A tryptophan on a target helix, flanked by nonpolar residues, marks the centre of this site on a reverse transcriptase zinc-binding domain-containing protein from Brachypodium distachyon. An 89-residue minibinder lays two helices across it. All structures and binding effects here are computed rather than measured.

Target sequence: MAHYPRKDLGDFANYKGRIKVRTVLKKQQILATDECPFGCTASESPTHLALECSCSRLVFQMLGIDVVGVRQIDDLFIHEKTLIAQNKVAACEVVTVAVLWNIWLARNRKVFDDQIISVPMVVRQCSETLKLWCHRLKSKEKLAAQKWLEDWPS

Starting binder: ESYRERAAREMLRQSRRRIAKFVSSSPREIRHLIQSLQFPLIILRLLERISGKSSSYIERLQRRLYKLLERLERKERRYERRRRRRRHQ

Co-folded model of the target and the binder:
């Protein structure tokens, strides 16, 4: 029996061979609900998407950012500063924004464009975003951002 | 142009593209558009709070995003009122 490889809905990826028919039905179903589009059982909210969604937590984890215990998005920068190596602190802002930005883009691509999203893809997009934004940073922030990039998956 | 200004401009551009694409939006699509606008507004607020500086450029973009959000929320409320009235009649 032919069996297409299948990724769980919480893994951002989906099955290519059956995706066209299921994608149309799944898109209509996603638009009909306010649940997390990445398969969490919780309602979607900015706080859920950024801090509670299992997919987003994996992105932060792969990027070396501990979000455990952070209850509001506003507190991410403060939490990071207490845990991060001193030579990376100056870039905590731009790093956090790059990650939140790419989580937001991934959510929109999933919801509106029905794209297959994977955690490794979002992680790579965070790296690409930070590399691009690094050109716009002052020297102290730029050096710190380069230390972040050295530690990130290639 | 700082990375903050670049990010803010791109957030507005992406938000406007999504809203323009869904000119005749269903109530469910309106909820998804509202959700998509709330996240950039939080990020822009974070950028201003942490920098300790206000940018007139970012403030203008925030106001434009709030305006878009307000329009979508009014449309959602109108749909909810019409639905309740039909149920009661």
């Amino acid at each position: 029996m032919a069996h297409y490889p299948r990724k769980d809905l919480g893994d951002f990826a989906n099955y290519k061979g059956r995706i066209k028919v299921r994608t149309v039905l799944k898109k209509q179903q996603i638009l009909a609900t306010d649940e997390c589009p990445f398969g969490c059982t919780a309602s979607e909210s900015p706080t859920h998407l950024a801090l509670e969604c299992s997919c987003s937590r994996l992105v932060f984890q792969m990027l070396g950012i501990d979000v455990v215990g952070v209850r509001q998005i506003d507190d991410l920068f403060i939490h990071e500063k207490t845990l991060i190596a001193q030579n990376k602190v100056a870039a905590c802002e731009v790093v956090t924004v790059a990650v939140l930005w790419n989580i937001w883009l991934a959510r929109n691509r999933k919801v509106f464009d029905d794209q297959i999203i994977s955690v490794p893809m979002v992680v790579r997009q965070c790296s690409e975003t930070l590399k691009l934004w690094c050109h716009r940073l002052k020297s102290k922030e730029k050096l710190a951002a380069q230390k972040w990039l050295e530690d990130w998956p290639s | 142009e700082s990375y903050r200004e670049r990010a803010a401009r791109e957030m507005l551009r992406q938000s406007r593209r999504r809203i323009a694409k869904f000119v005749s939006s269903s109530p469910r699509e309106i909820r998804h558009l509202i959700q998509s606008l709330q996240f950039p507004l939080i990020i822009l607020r974070l950028l201003e709070r942490i920098s300790g500086k206000s940018s007139s450029y970012i403030e203008r973009l925030q106001r434009r995003l709030y305006k878009l959000l307000e329009r979508l929320e009014r449309k959602e409320r109108r749909y909810e009122r019409r639905r309740r009235r039909r149920r009661h009649q």

Mutated residues always belong to the binder, and their contact partners to the target.

## Candidate 1

Arg4 forms a salt bridge with target Glu93, and Glu10 rests on Trp101. What does Arg4→Tyr + Glu10→Arg do?

Predicted affinity is lower. Tyr4 reaches Val94 and Glu141, but the binder shifts and its Tyr3 leaves Glu93. The lost bridge, or repulsion between Arg10 and target Arg136, may be responsible.

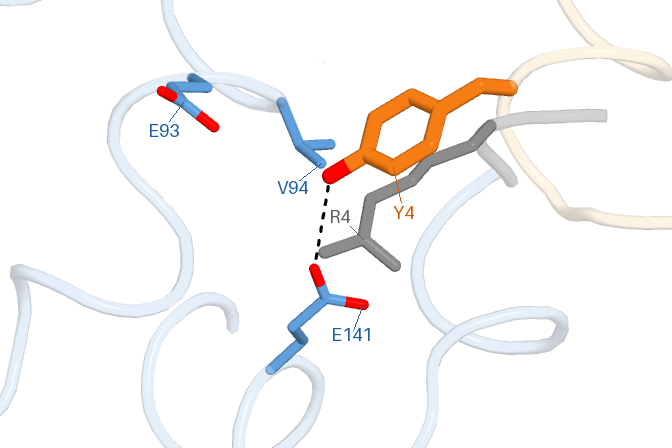
Arg4→Tyr near Glu93, Val94 and Glu141, with the old side chain gray, the new orange and target residues blue. The close-ups each come from a single predicted structure, whose polar contacts are dashed; the discussion ignores those that don't recur across predictions.

## Candidate 2

How does Glu10→Asp + Phe22→Leu fare, given that these positions touch Trp101 and Phe112 respectively?

The pair is predicted to be harmless, and is not kept. Asp10 still meets Trp101, while Leu22 finds no lasting partner, suggesting that this loop contact is dispensable.

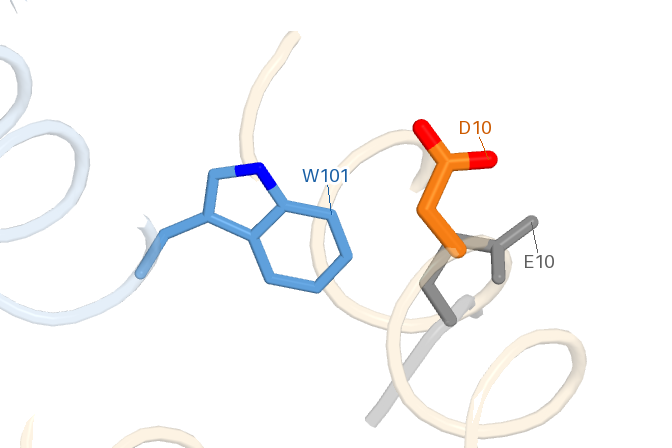
Glu10→Asp beside target Trp101.

## Candidate 3

Tyr3 hydrogen-bonds to Glu93 amid Val94, Trp133 and Leu137, while Met11 touches Trp101. What follows from Tyr3→Met + Met11→Ala?

This is expected to reduce affinity greatly. Ala11 still touches Trp101, but Met3 retains only Val94 and Trp133. Losing the hydroxyl and nonpolar bulk probably loosens the first helix's fit.

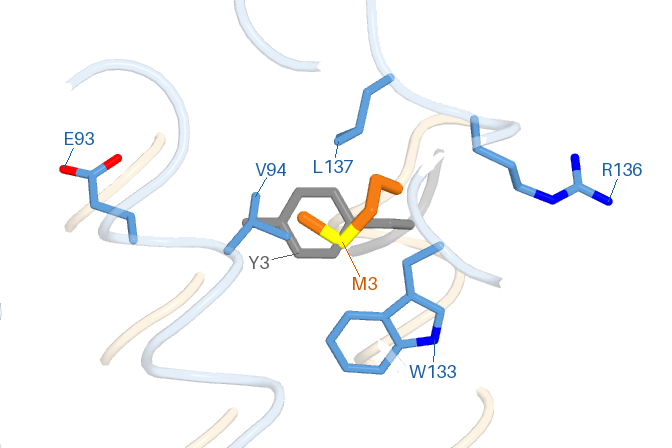
Tyr3→Met among target Glu93, Val94, Trp133 and Leu137.

## Candidate 4

Glu1 pairs with Arg136, and Ile50 lies against Phe77 and Glu93. Does Glu1→Asp + Ile50→Met matter?

Predicted affinity hardly moves, so the starting design stays. Both replacements keep their partners, plausibly because one remains acidic and the other nonpolar.

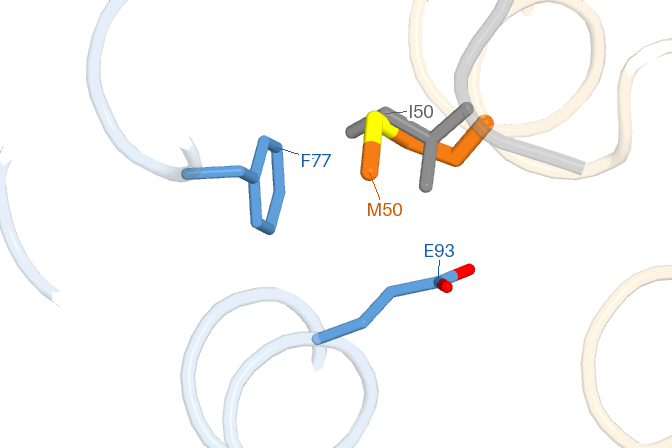
Ile50→Met beside target Phe77 and Glu93.

## Candidate 5

What about Gln38→Leu + Leu47→His, where Gln38 grazes Pro46 and Leu47 sits against Glu93 and Val97?

The candidate is far inferior by the score. In a shifted pose, Leu38 meets Val24, Gln28 and Pro46, but His47 loses Val97. Polar histidine may suit that nonpolar spot poorly.

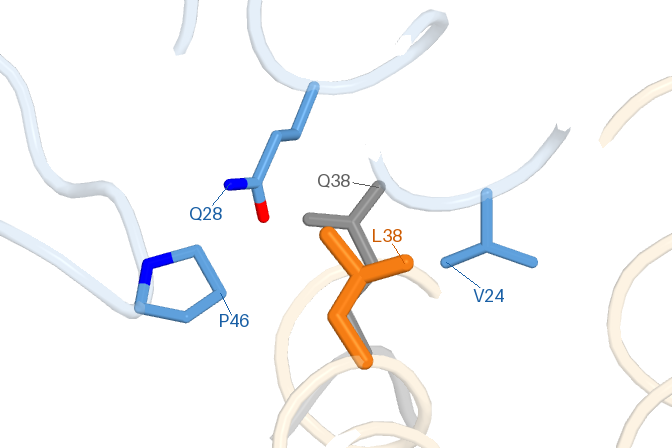
Gln38→Leu near target Val24, Gln28 and Pro46, with the old binder overlaid on the new pose.

## Candidate 6

Arg6 lies against the similarly charged Arg136, and Leu33 against Phe112. How does Arg6→Tyr + Leu33→Phe compare?

It is about level by the score, and is set aside. Tyr6 touches Trp133 and Arg136, and Phe33 keeps Phe112. Any relief from repulsion may be offset as binder Gln14 and Phe22 lose contacts.

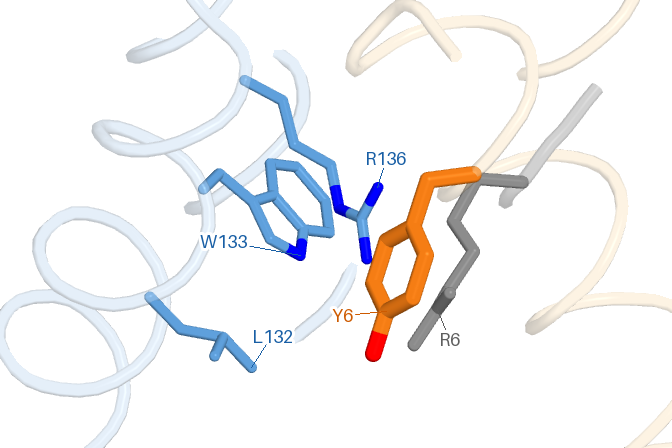
Arg6→Tyr near target Trp133 and Arg136, with the old binder overlaid on the new pose.

## Candidate 7

Ser2 skims Arg136, while Ile42 fits against Pro46 and Ile73. What comes of Ser2→Phe + Ile42→Trp?

Predicted affinity is much lower. Phe2 leans on Arg136 and Trp42 adds Thr47, yet the binder moves and its Arg6 loses packing against Arg136. Excess bulk is a possible cause, though the contacts leave this unclear.

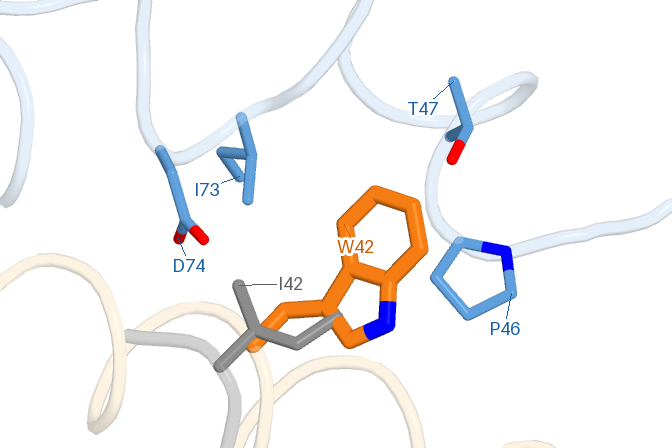
Ile42→Trp among target Pro46, Thr47 and Ile73.

## Candidate 8

Gln35 only brushes Glu44 and Arg107, and Leu47 contacts Glu93 and Val97. What does Gln35→Lys + Leu47→Ile bring?

It is expected to enhance affinity greatly, and becomes the best design so far. Lys35 forms a salt bridge with Asp34 and hydrogen-bonds to its backbone, while Ile47 keeps Val97. The new charge pair offers a plausible explanation, but neither mutation is tested alone.

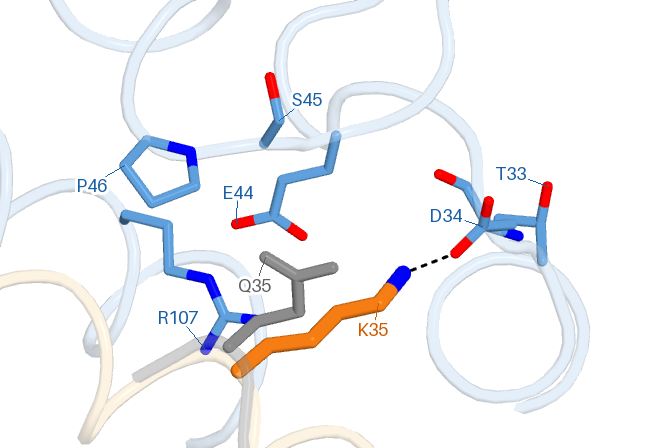
Gln35→Lys near target Asp34, Glu44 and Arg107.

## Candidate 9

In this new background, Ser36 hydrogen-bonds to Asn108 and the central tryptophan, Trp104, which Pro40 also touches. How does Ser36→Leu + Pro40→Thr do?

The pair is predicted to be harmful. Leu36 trades side-chain hydrogen bonds for packing, and Thr40 hydrogen-bonds to Trp104. The binder shifts and its Tyr3 loses Glu93, so a disturbance here may spread along the interface.

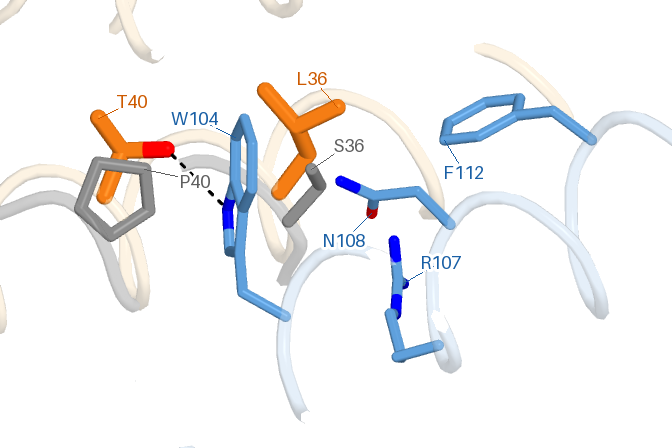
Ser36→Leu + Pro40→Thr near target Trp104 and Asn108, with the old binder overlaid on the new pose.

## Candidate 10

Tyr3 and Ala7 both lie against Trp133. What happens with Tyr3→Arg + Ala7→Asp?

By the score, it is far inferior to the best design so far. No reliable pose emerges, leaving the new contacts unknown. Charged groups are probably costly to bury against this largely nonpolar patch.

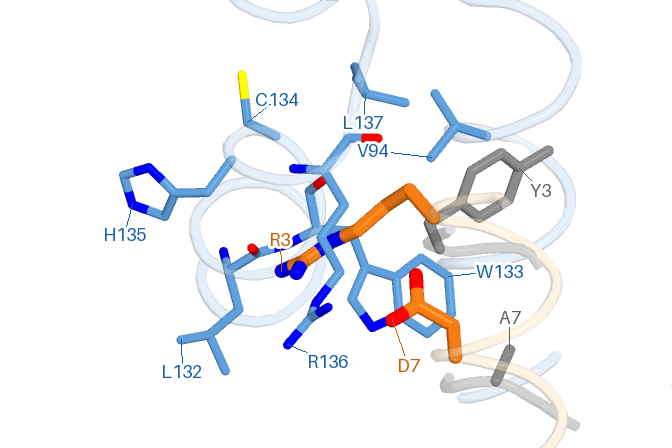
Tyr3→Arg + Ala7→Asp placed on the earlier design's pose, near target Val94, Trp133 and Leu137.

## Candidate 11

Arg4 now bridges Glu93 and Glu141, whereas Glu29 scarcely reaches Leu31 and Phe112. Where does Arg4→Val + Glu29→Asp lead?

A large drop in affinity is predicted. Neither new residue holds a partner, and binder His32 and Lys35 lose hydrogen bonds to the target backbone. As in candidate 1, removing arginine beside acidic residues may be the cost.

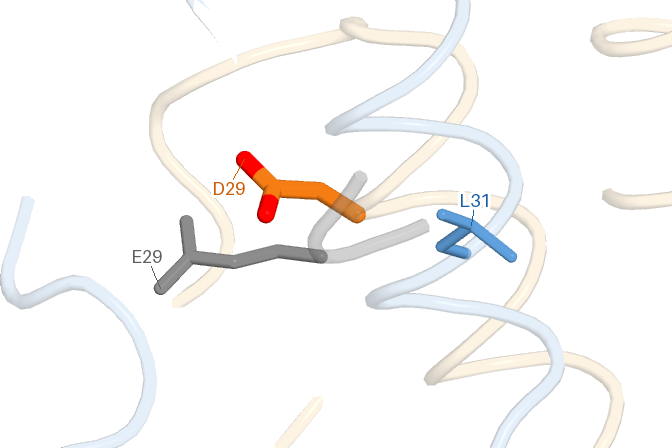
Glu29→Asp beside target Leu31.

## Candidate 12

With Glu10 on Trp101 and Leu46 on Asp74, what is the effect of Glu10→Asp + Leu46→Gly?

These mutations are predicted to be harmless, but are not carried forward. Asp10 keeps Trp101, and Gly46 merely grazes Asp74 and Phe77. Leucine against a charged aspartate perhaps contributes little.

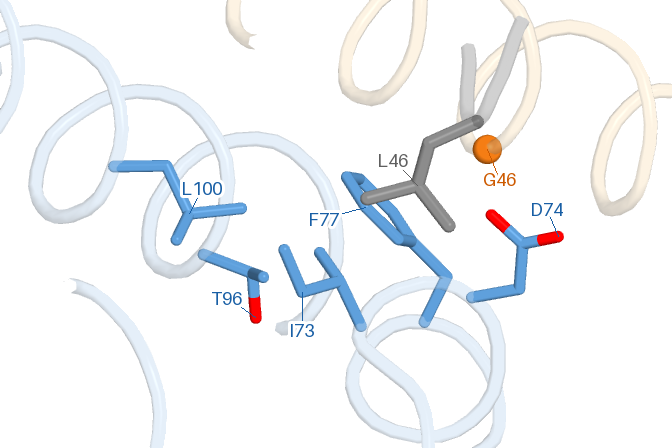
Leu46→Gly near target Ile73, Asp74 and Phe77.

## Candidate 13

Ala7 touches Trp133, and Ile50 meets Phe77 and Glu93. How does Ala7→Val + Ile50→Met turn out?

Predicted affinity is higher, and both mutations join the best design so far. Val7 reaches Val97 as well as Trp133, while Met50 keeps the same partners. Since candidate 4 includes Met50 with little effect, fuller packing by valine is the likelier reason.

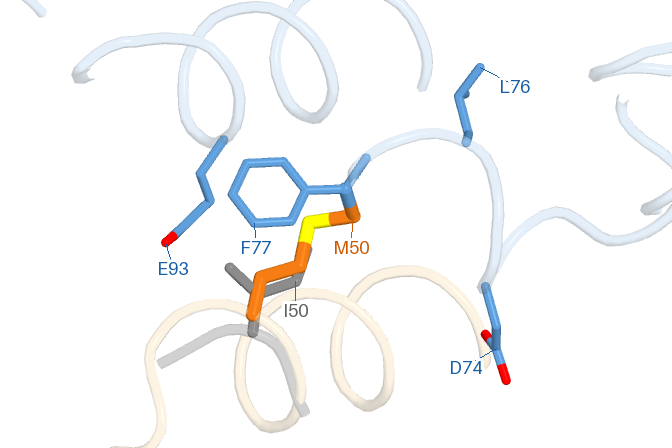
Ile50→Met near target Phe77 and Glu93.

## Candidate 14

Tyr3 hydrogen-bonds to Glu93 and counts Val97 among its neighbours, while Arg6 adjoins Arg136. What does Tyr3→Met + Arg6→Met yield?

The result is inferior by the score. Met6 touches Trp133 and Arg136 without repulsion, but Met3 loses Glu93 and Val97, which may outweigh that relief.

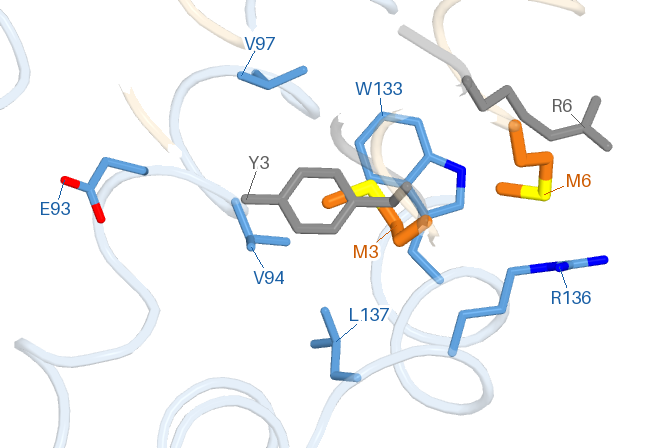
Tyr3→Met + Arg6→Met among target Glu93, Val97, Trp133 and Arg136.

## Candidate 15

Glu1 hydrogen-bonds through its backbone to Arg136, and Tyr3 holds Glu93. What about Glu1→Met + Tyr3→Met?

This is expected to reduce affinity. Met1 hardly reaches Arg136, Met3 loses Glu93 and Val97, and binder Arg4 also parts from Glu93. Every candidate replacing Tyr3 falls behind, suggesting that its ring and hydroxyl matter, although it never changes alone.

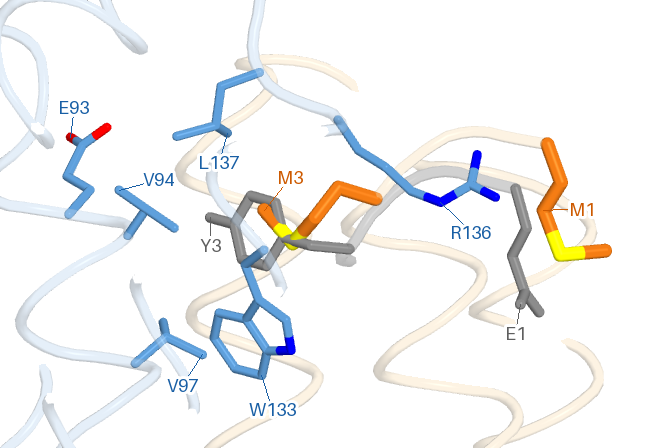
Glu1→Met + Tyr3→Met among target Glu93, Val97 and Arg136.

## What the target wants

The overall best is candidate 13, carrying Ala7→Val + Gln35→Lys + Leu47→Ile + Ile50→Met. Its interface is modelled with confidence, and its predicted affinity is far higher than the starting design's.

Final binder: ESYRERVAREMLRQSRRRIAKFVSSSPREIRHLIKSLQFPLIILRLIERMSGKSSSYIERLQRRLYKLLERLERKERRYERRRRRRRHQ

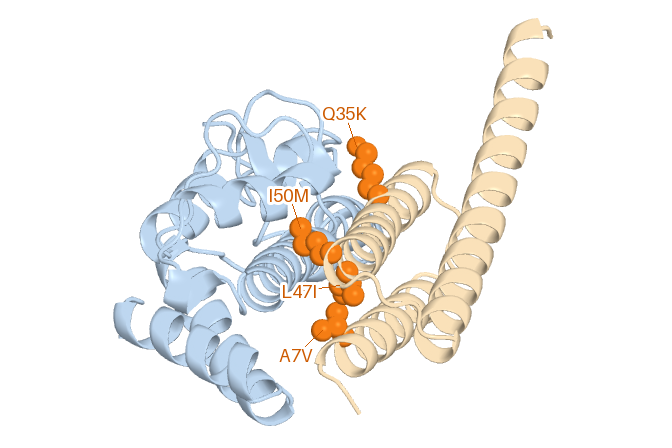
The final complex, with the target pale blue, the binder pale orange and mutated side chains as orange spheres.

On the binder's first helix, the predictions favor tyrosine at 3 and a compact nonpolar valine at 7 against target Val97 and Trp133, with arginine at 4 facing Glu93 and Glu141. On the second, they favor lysine at 35 near target Asp34, serine at 36 and proline at 40 beside Trp104, and nonpolar isoleucine at 47 on Val97. Binder His32 and Phe39 make broad contacts but remain untested.

Binder positions 22, 46 and 50 appear more forgiving. As far as paired mutations can show, the predictions favor avoiding charges at 3 and 7, bulky replacements at 36 and 42, histidine at 47, and the loss of Tyr3 or Arg4.